User: The target is a bacterial four helix bundle protein, or possibly one domain of it, and the binder is a nanobody.

Target: MTETSNRSYKDLIVWQRAVKLCIDVYAATRRLPADERFGLCAQLRRAAVSVPSNVAEGYSRGTRPDYVRFLWVANGSLGELETQFLIVRELGFLDAPKVDALLANISEIIRLNRALIRSLTREVRP

Starting design: QVQLQESGGGLVQPGGSLRLSCAASGFTLRDYVLYWVRQAPGEGREWVSVIFPKSGPRYYADSVKGRFTIARDNVKNTLYLLMDSLKSDDTAVYYCAADPNEYLNISEITHWGQGTQVTVSS

How does this design sit on the target?

Model: The structures and binding effects here all come from a model, with no experiment behind them. Numbering runs sequentially along each chain, without an antibody scheme.

In CDR3, Leu104 and Ile106 form backbone-to-backbone hydrogen bonds with target Ile13 and Asp11, while Glu102 pairs with target Arg118. Binder Tyr35 and Trp47 rest against target Ile13, and CDR2 residues Phe52 and Tyr59 cover target Leu112. Framework Asp62 forms a salt bridge with target Lys20.

User: What does the substitution Y103L do?

Model: Predicted binding is stronger, and this becomes the current lead. In CDR3, Tyr103 lies against target Ser119 and Leu120, whereas leucine only brushes them, along with Leu12 and Leu116. Binder Leu104 loses target Leu112, but binder Val50, Asn101 and Glu102 gain contacts with target Ile13, Ser119 and Arg122, respectively. The smaller side chain may let the loop settle better.

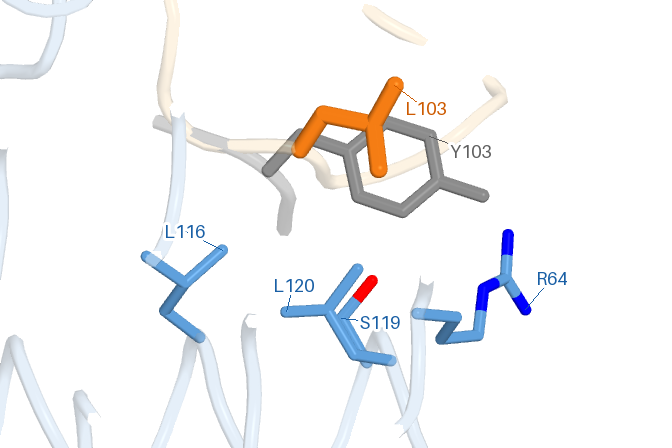
Y103L, with the old side chain gray, the new one orange, and target Leu116, Ser119 and Leu120 blue. These views use one predicted model apiece and draw its polar contacts as dashes; the description keeps to bonds found in a majority of the models.

User: And S107K?

Model: The modelled interface deteriorates sharply. CDR3 Ser107 sits against target Arg7 and Asp11. Lysine adds a salt bridge to Asp11, but two hydrogen bonds disappear: binder Ile106 to the Asp11 backbone, and binder Glu108 to target Tyr59. Its bulk probably displaces the loop, costing more than the charge pair returns.

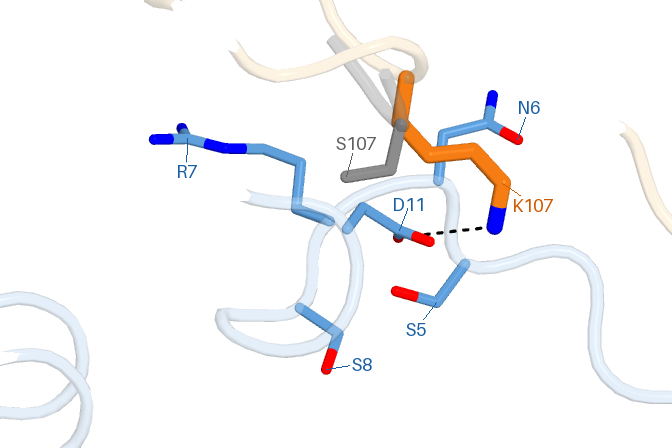
S107K beside target Arg7, Ser8 and Asp11.

User: What about Y59S/I106L/E108S?

Model: This is expected to be a weaker binder. Binder Tyr59 lies across target Glu108, Arg111 and Leu112; serine gives up Arg111 while hydrogen bonding to target Arg17 and Glu108. In CDR3, Leu106 keeps the backbone bond to target Asp11 but not the packing, and Ser108 loses target Arg7 and Tyr59. Reduced packing may be the cause, though no single substitution can be blamed.

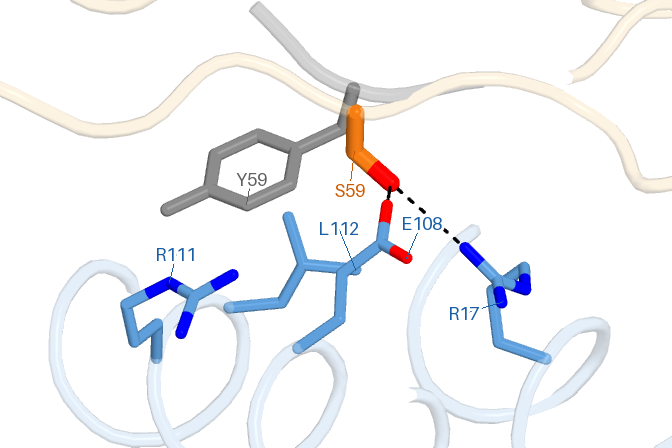
Y59S among target Arg17, Glu108, Arg111 and Leu112.

User: How does N101T/S107G/T110P fare?

Model: It is computed to be favorable, and all three CDR3 substitutions join the current lead. Thr101 only grazes target Ser119, where asparagine has a backbone hydrogen bond. Gly107 lets go of target Arg7 and scarcely meets Asp11, and position 110 has no lasting contact either way. Meanwhile, binder Leu103 gains target Leu120, and Leu104 shifts from target Leu116 to Leu112. Glycine and proline may reshape the loop, but their separate effects are unknown.

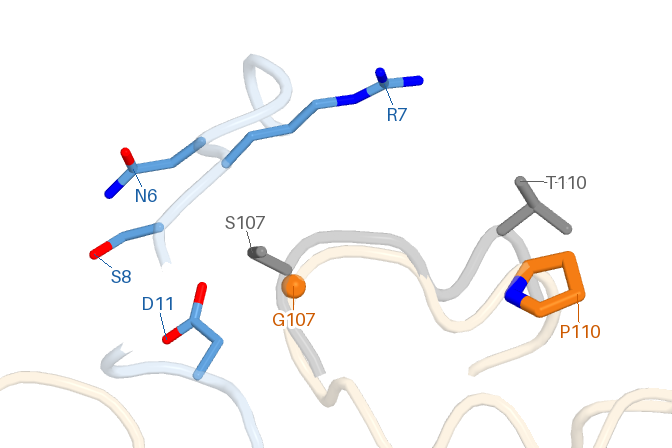
S107G and T110P, with target Asn6, Arg7, Ser8 and Asp11.

User: What happens with N105D?

Model: Predicted binding is essentially unchanged, so the current lead keeps Asn105. This CDR3 residue touches target Asp11 and Leu12. Aspartate retains Leu12 but brings a like charge near Asp11. New contacts, from binder Trp47 to target Gln16 and binder Leu103 to target Leu116, may offset the repulsion.

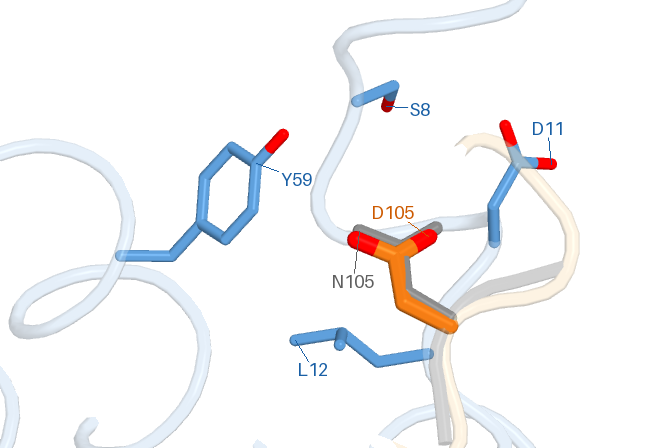
N105D near target Asp11 and Leu12.

User: And F52I/E102F/L104V?

Model: It is far less likely to bind, by the model. No reliable pose emerges, so only the old contacts can guide us. Binder Phe52 covers target Leu112 and Ala115, Glu102 has a backbone hydrogen bond to target Ser119, and Leu104 touches target Ile13 and Leu112. Shorter, branched residues at 52 and 104 might fill this hydrophobic patch poorly, and Phe102 removes a charge near target arginines.

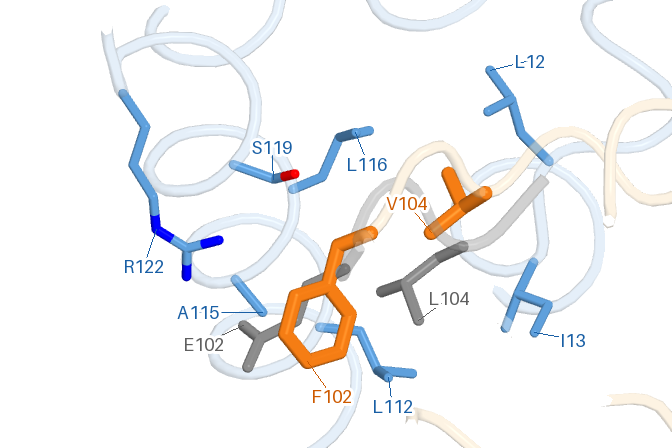
L104V and E102F laid onto the earlier design's pose, with target Ile13, Leu112, Ala115 and Ser119.

User: What does F52Y/L103M/N105K give?

Model: Predicted binding is much weaker, and the model cannot place the nanobody with confidence. The step alters the binder's contacts with target Leu112 and Ala115 (from Phe52), Leu120 (from Leu103), and Asp11 and Leu12 (from Asn105). A hydroxyl on a nonpolar surface or a long lysine could be responsible, but that is conjecture.

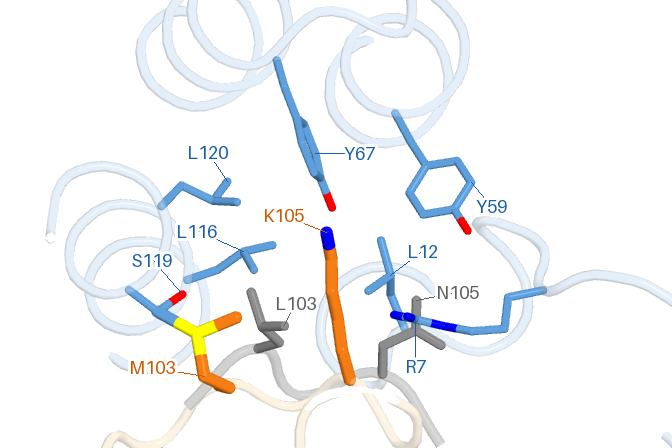
N105K and L103M, with target Leu12, Leu116 and Leu120.

User: How about Y35E/Y59F/T101N?

Model: This is computed to be strongly unfavorable, with no dependable pose. Glu35 puts a charge where the CDR1 tyrosine meets target Ile13, plausibly a costly mismatch. Phe59 lacks the hydroxyl for hydrogen bonding near target Arg111, and Asn101 restores the starting residue beside target Ser119. Their contributions cannot be separated.

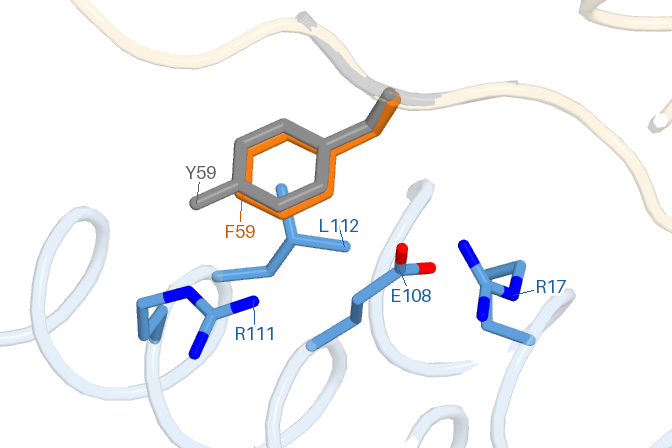
Y59F laid onto the earlier design's pose, near target Glu108, Arg111 and Leu112.

User: What does S55E do?

Model: The modelled interface is about as good as before, and the substitution is not kept. Neither serine nor glutamate at this CDR2 position holds a contact with the target, which probably explains the indifference.

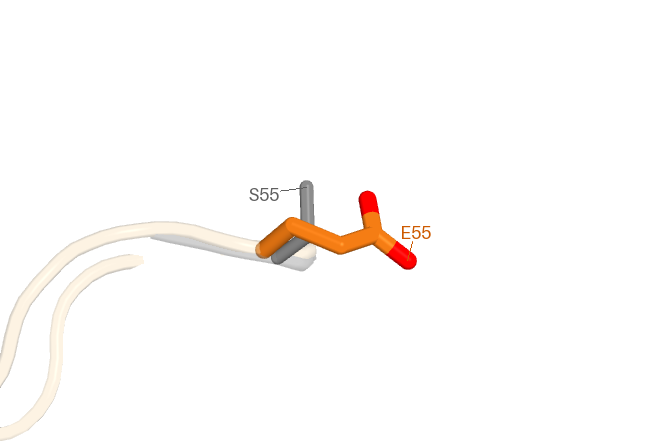
S55E, with no target residue close enough to draw.

User: And F52M/N105D/E108R?

Model: The modelled interface improves, making this the current lead. Met52 only skims target Ala115 and gives up phenylalanine's contact with Leu112. Asp105 again sits near target Asp11, and Arg108 replaces a salt bridge to target Arg7 with a like-charge approach. Binder Trp47 gains a hydrogen bond to target Gln16, and Leu103 gains target Leu116, but both also appear with N105D alone, which is neutral. The contacts do not explain this gain.

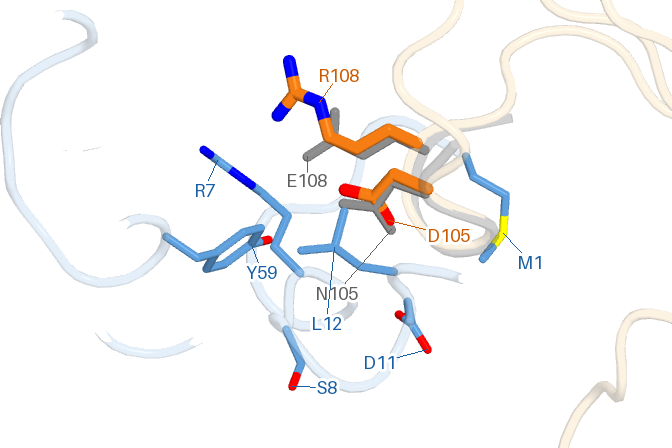
N105D and E108R beside target Arg7, Asp11 and Leu12.

User: What about L103I/L104I/R108Y?

Model: It is expected to be a far weaker binder, and its placement is uncertain. In the current lead, Leu103 lies on target Leu116 and Leu120, and Leu104 on target Ile13 and Leu112. Isoleucine is similarly hydrophobic but branches closer to the backbone, which may spoil that fit. Tyr108, replacing the arginine near target Arg7, could also contribute.

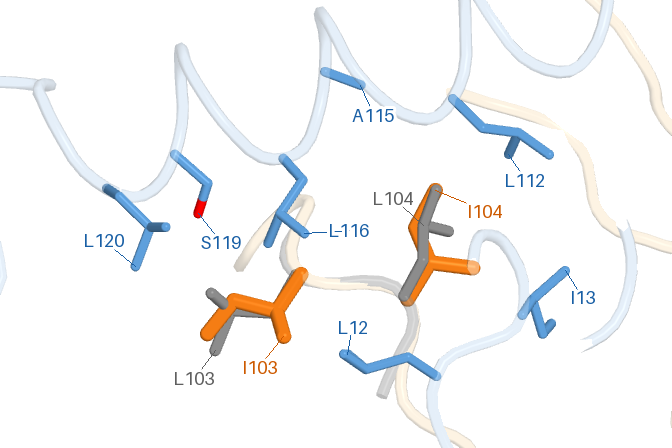
L104I and L103I, with target Ile13, Leu112, Leu116 and Leu120.

User: How does G107N compare?

Model: Predicted binding is weaker. Binder Gly107 makes only glancing contact with target Asn6 and Asp11, while asparagine hydrogen bonds to the Asn6 backbone and presses on Asp11. Since the added contacts do not help, the loop may need glycine's small size or backbone freedom.

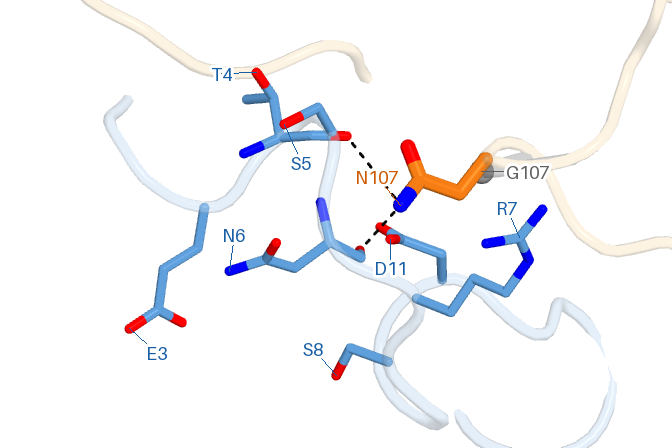
G107N near target Asn6, Arg7 and Asp11.

User: And G107I?

Model: The modelled interface deteriorates greatly. Isoleucine rests on target Asp11 and lacks glycine's faint touch on Asn6, too little change to explain the drop. Taken with lysine and asparagine, it suggests that this position tolerates bulk poorly.

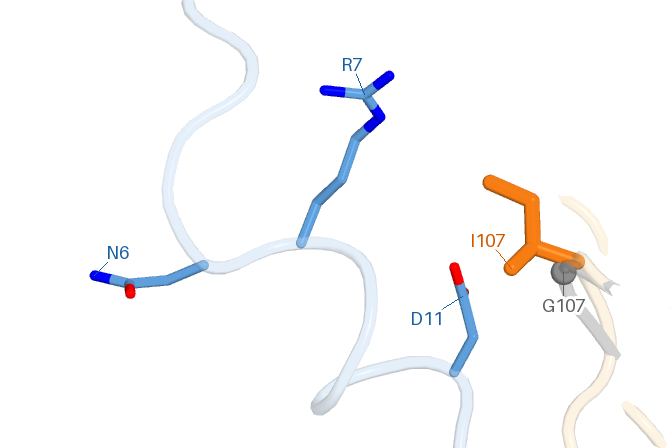
G107I beside target Asn6, Arg7 and Asp11.

User: What does Y59N do?

Model: The design is less likely to bind, by the model. The CDR2 tyrosine's packing against target Glu108 and Leu112 gives way to a hydrogen bond with target Arg17. As the step containing Y59S also hints, a small polar residue seems a poor exchange for the ring.

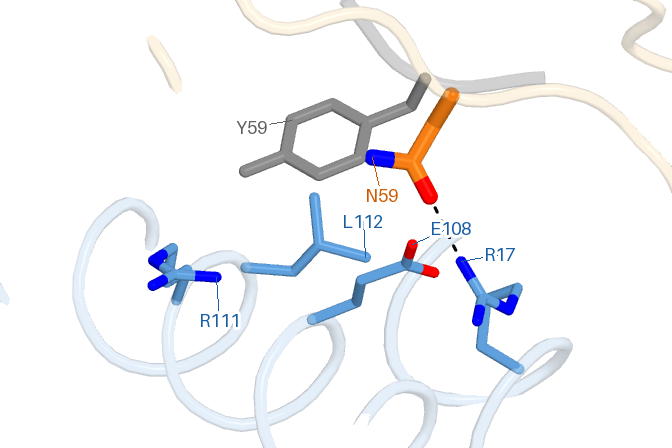
Y59N among target Arg17, Glu108, Arg111 and Leu112.

User: And Y35F/E102D/R108D?

Model: It is computed to be highly unfavorable. Yet Phe35 still meets target Ile13, and Asp102 keeps glutamate's contacts with target Ala115, Arg118 and Ser119. Asp108 removes the like charge near target Arg7, though it hardly reaches that residue. The contacts leave this loss unexplained.

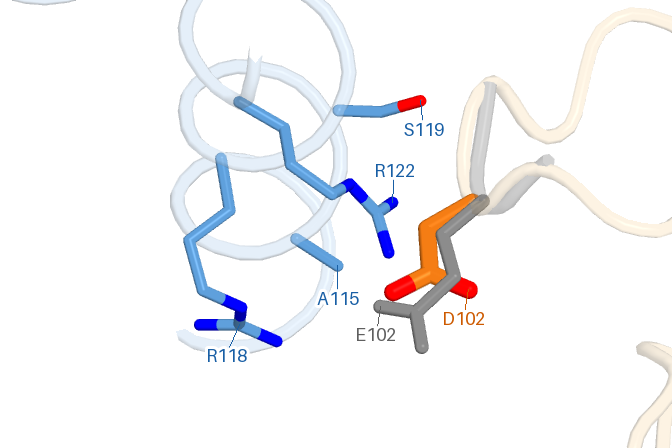
E102D with target Ala115, Arg118, Ser119 and Arg122.

User: Which design comes out best overall?

Model: The one carrying F52M/N101T/Y103L/N105D/S107G/E108R/T110P. Its interface is modelled with confidence, and its predicted binding is much stronger than the starting design's.

Final design: QVQLQESGGGLVQPGGSLRLSCAASGFTLRDYVLYWVRQAPGEGREWVSVIMPKSGPRYYADSVKGRFTIARDNVKNTLYLLMDSLKSDDTAVYYCAADPTELLDIGRIPHWGQGTQVTVSS

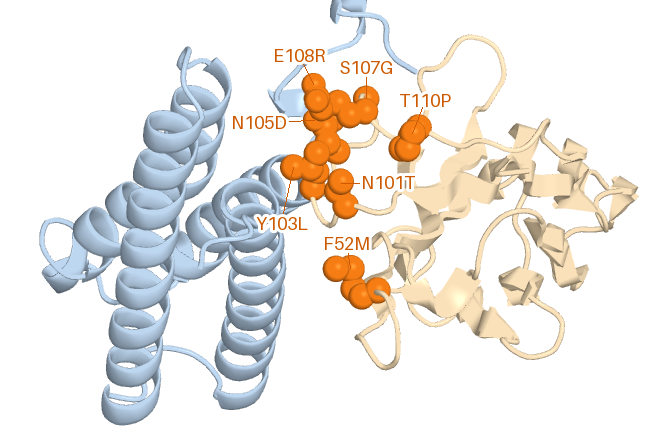
The whole final complex, with the target pale blue, the binder pale orange, and side chains that differ from the start as orange spheres.

User: What does this target want from a binder?

Model: The predictions favor hydrophobic cover for target Ile13, Leu112, Leu116 and Leu120, supplied by leucines at binder positions 103 and 104 and by the aromatic Tyr35, Trp47 and Tyr59. Single substitutions support leucine over tyrosine at 103 and tyrosine over asparagine at 59; the rest is inferred from contacts and combined steps.

They also favor a CDR3 whose backbone, at 104 and 106, pairs with target Ile13 and Asp11, with a very small residue at 107. Around this core, binder Glu102 and Asp62 supply negative charges for target Arg118 and Lys20.

The predictions argue against bulk at binder position 107 and small polar residues at 59, and more tentatively against a charge at 35 or branching near the backbone at 103 and 104. An extra salt bridge or hydrogen bond is not expected to pay if it costs backbone pairing or hydrophobic packing.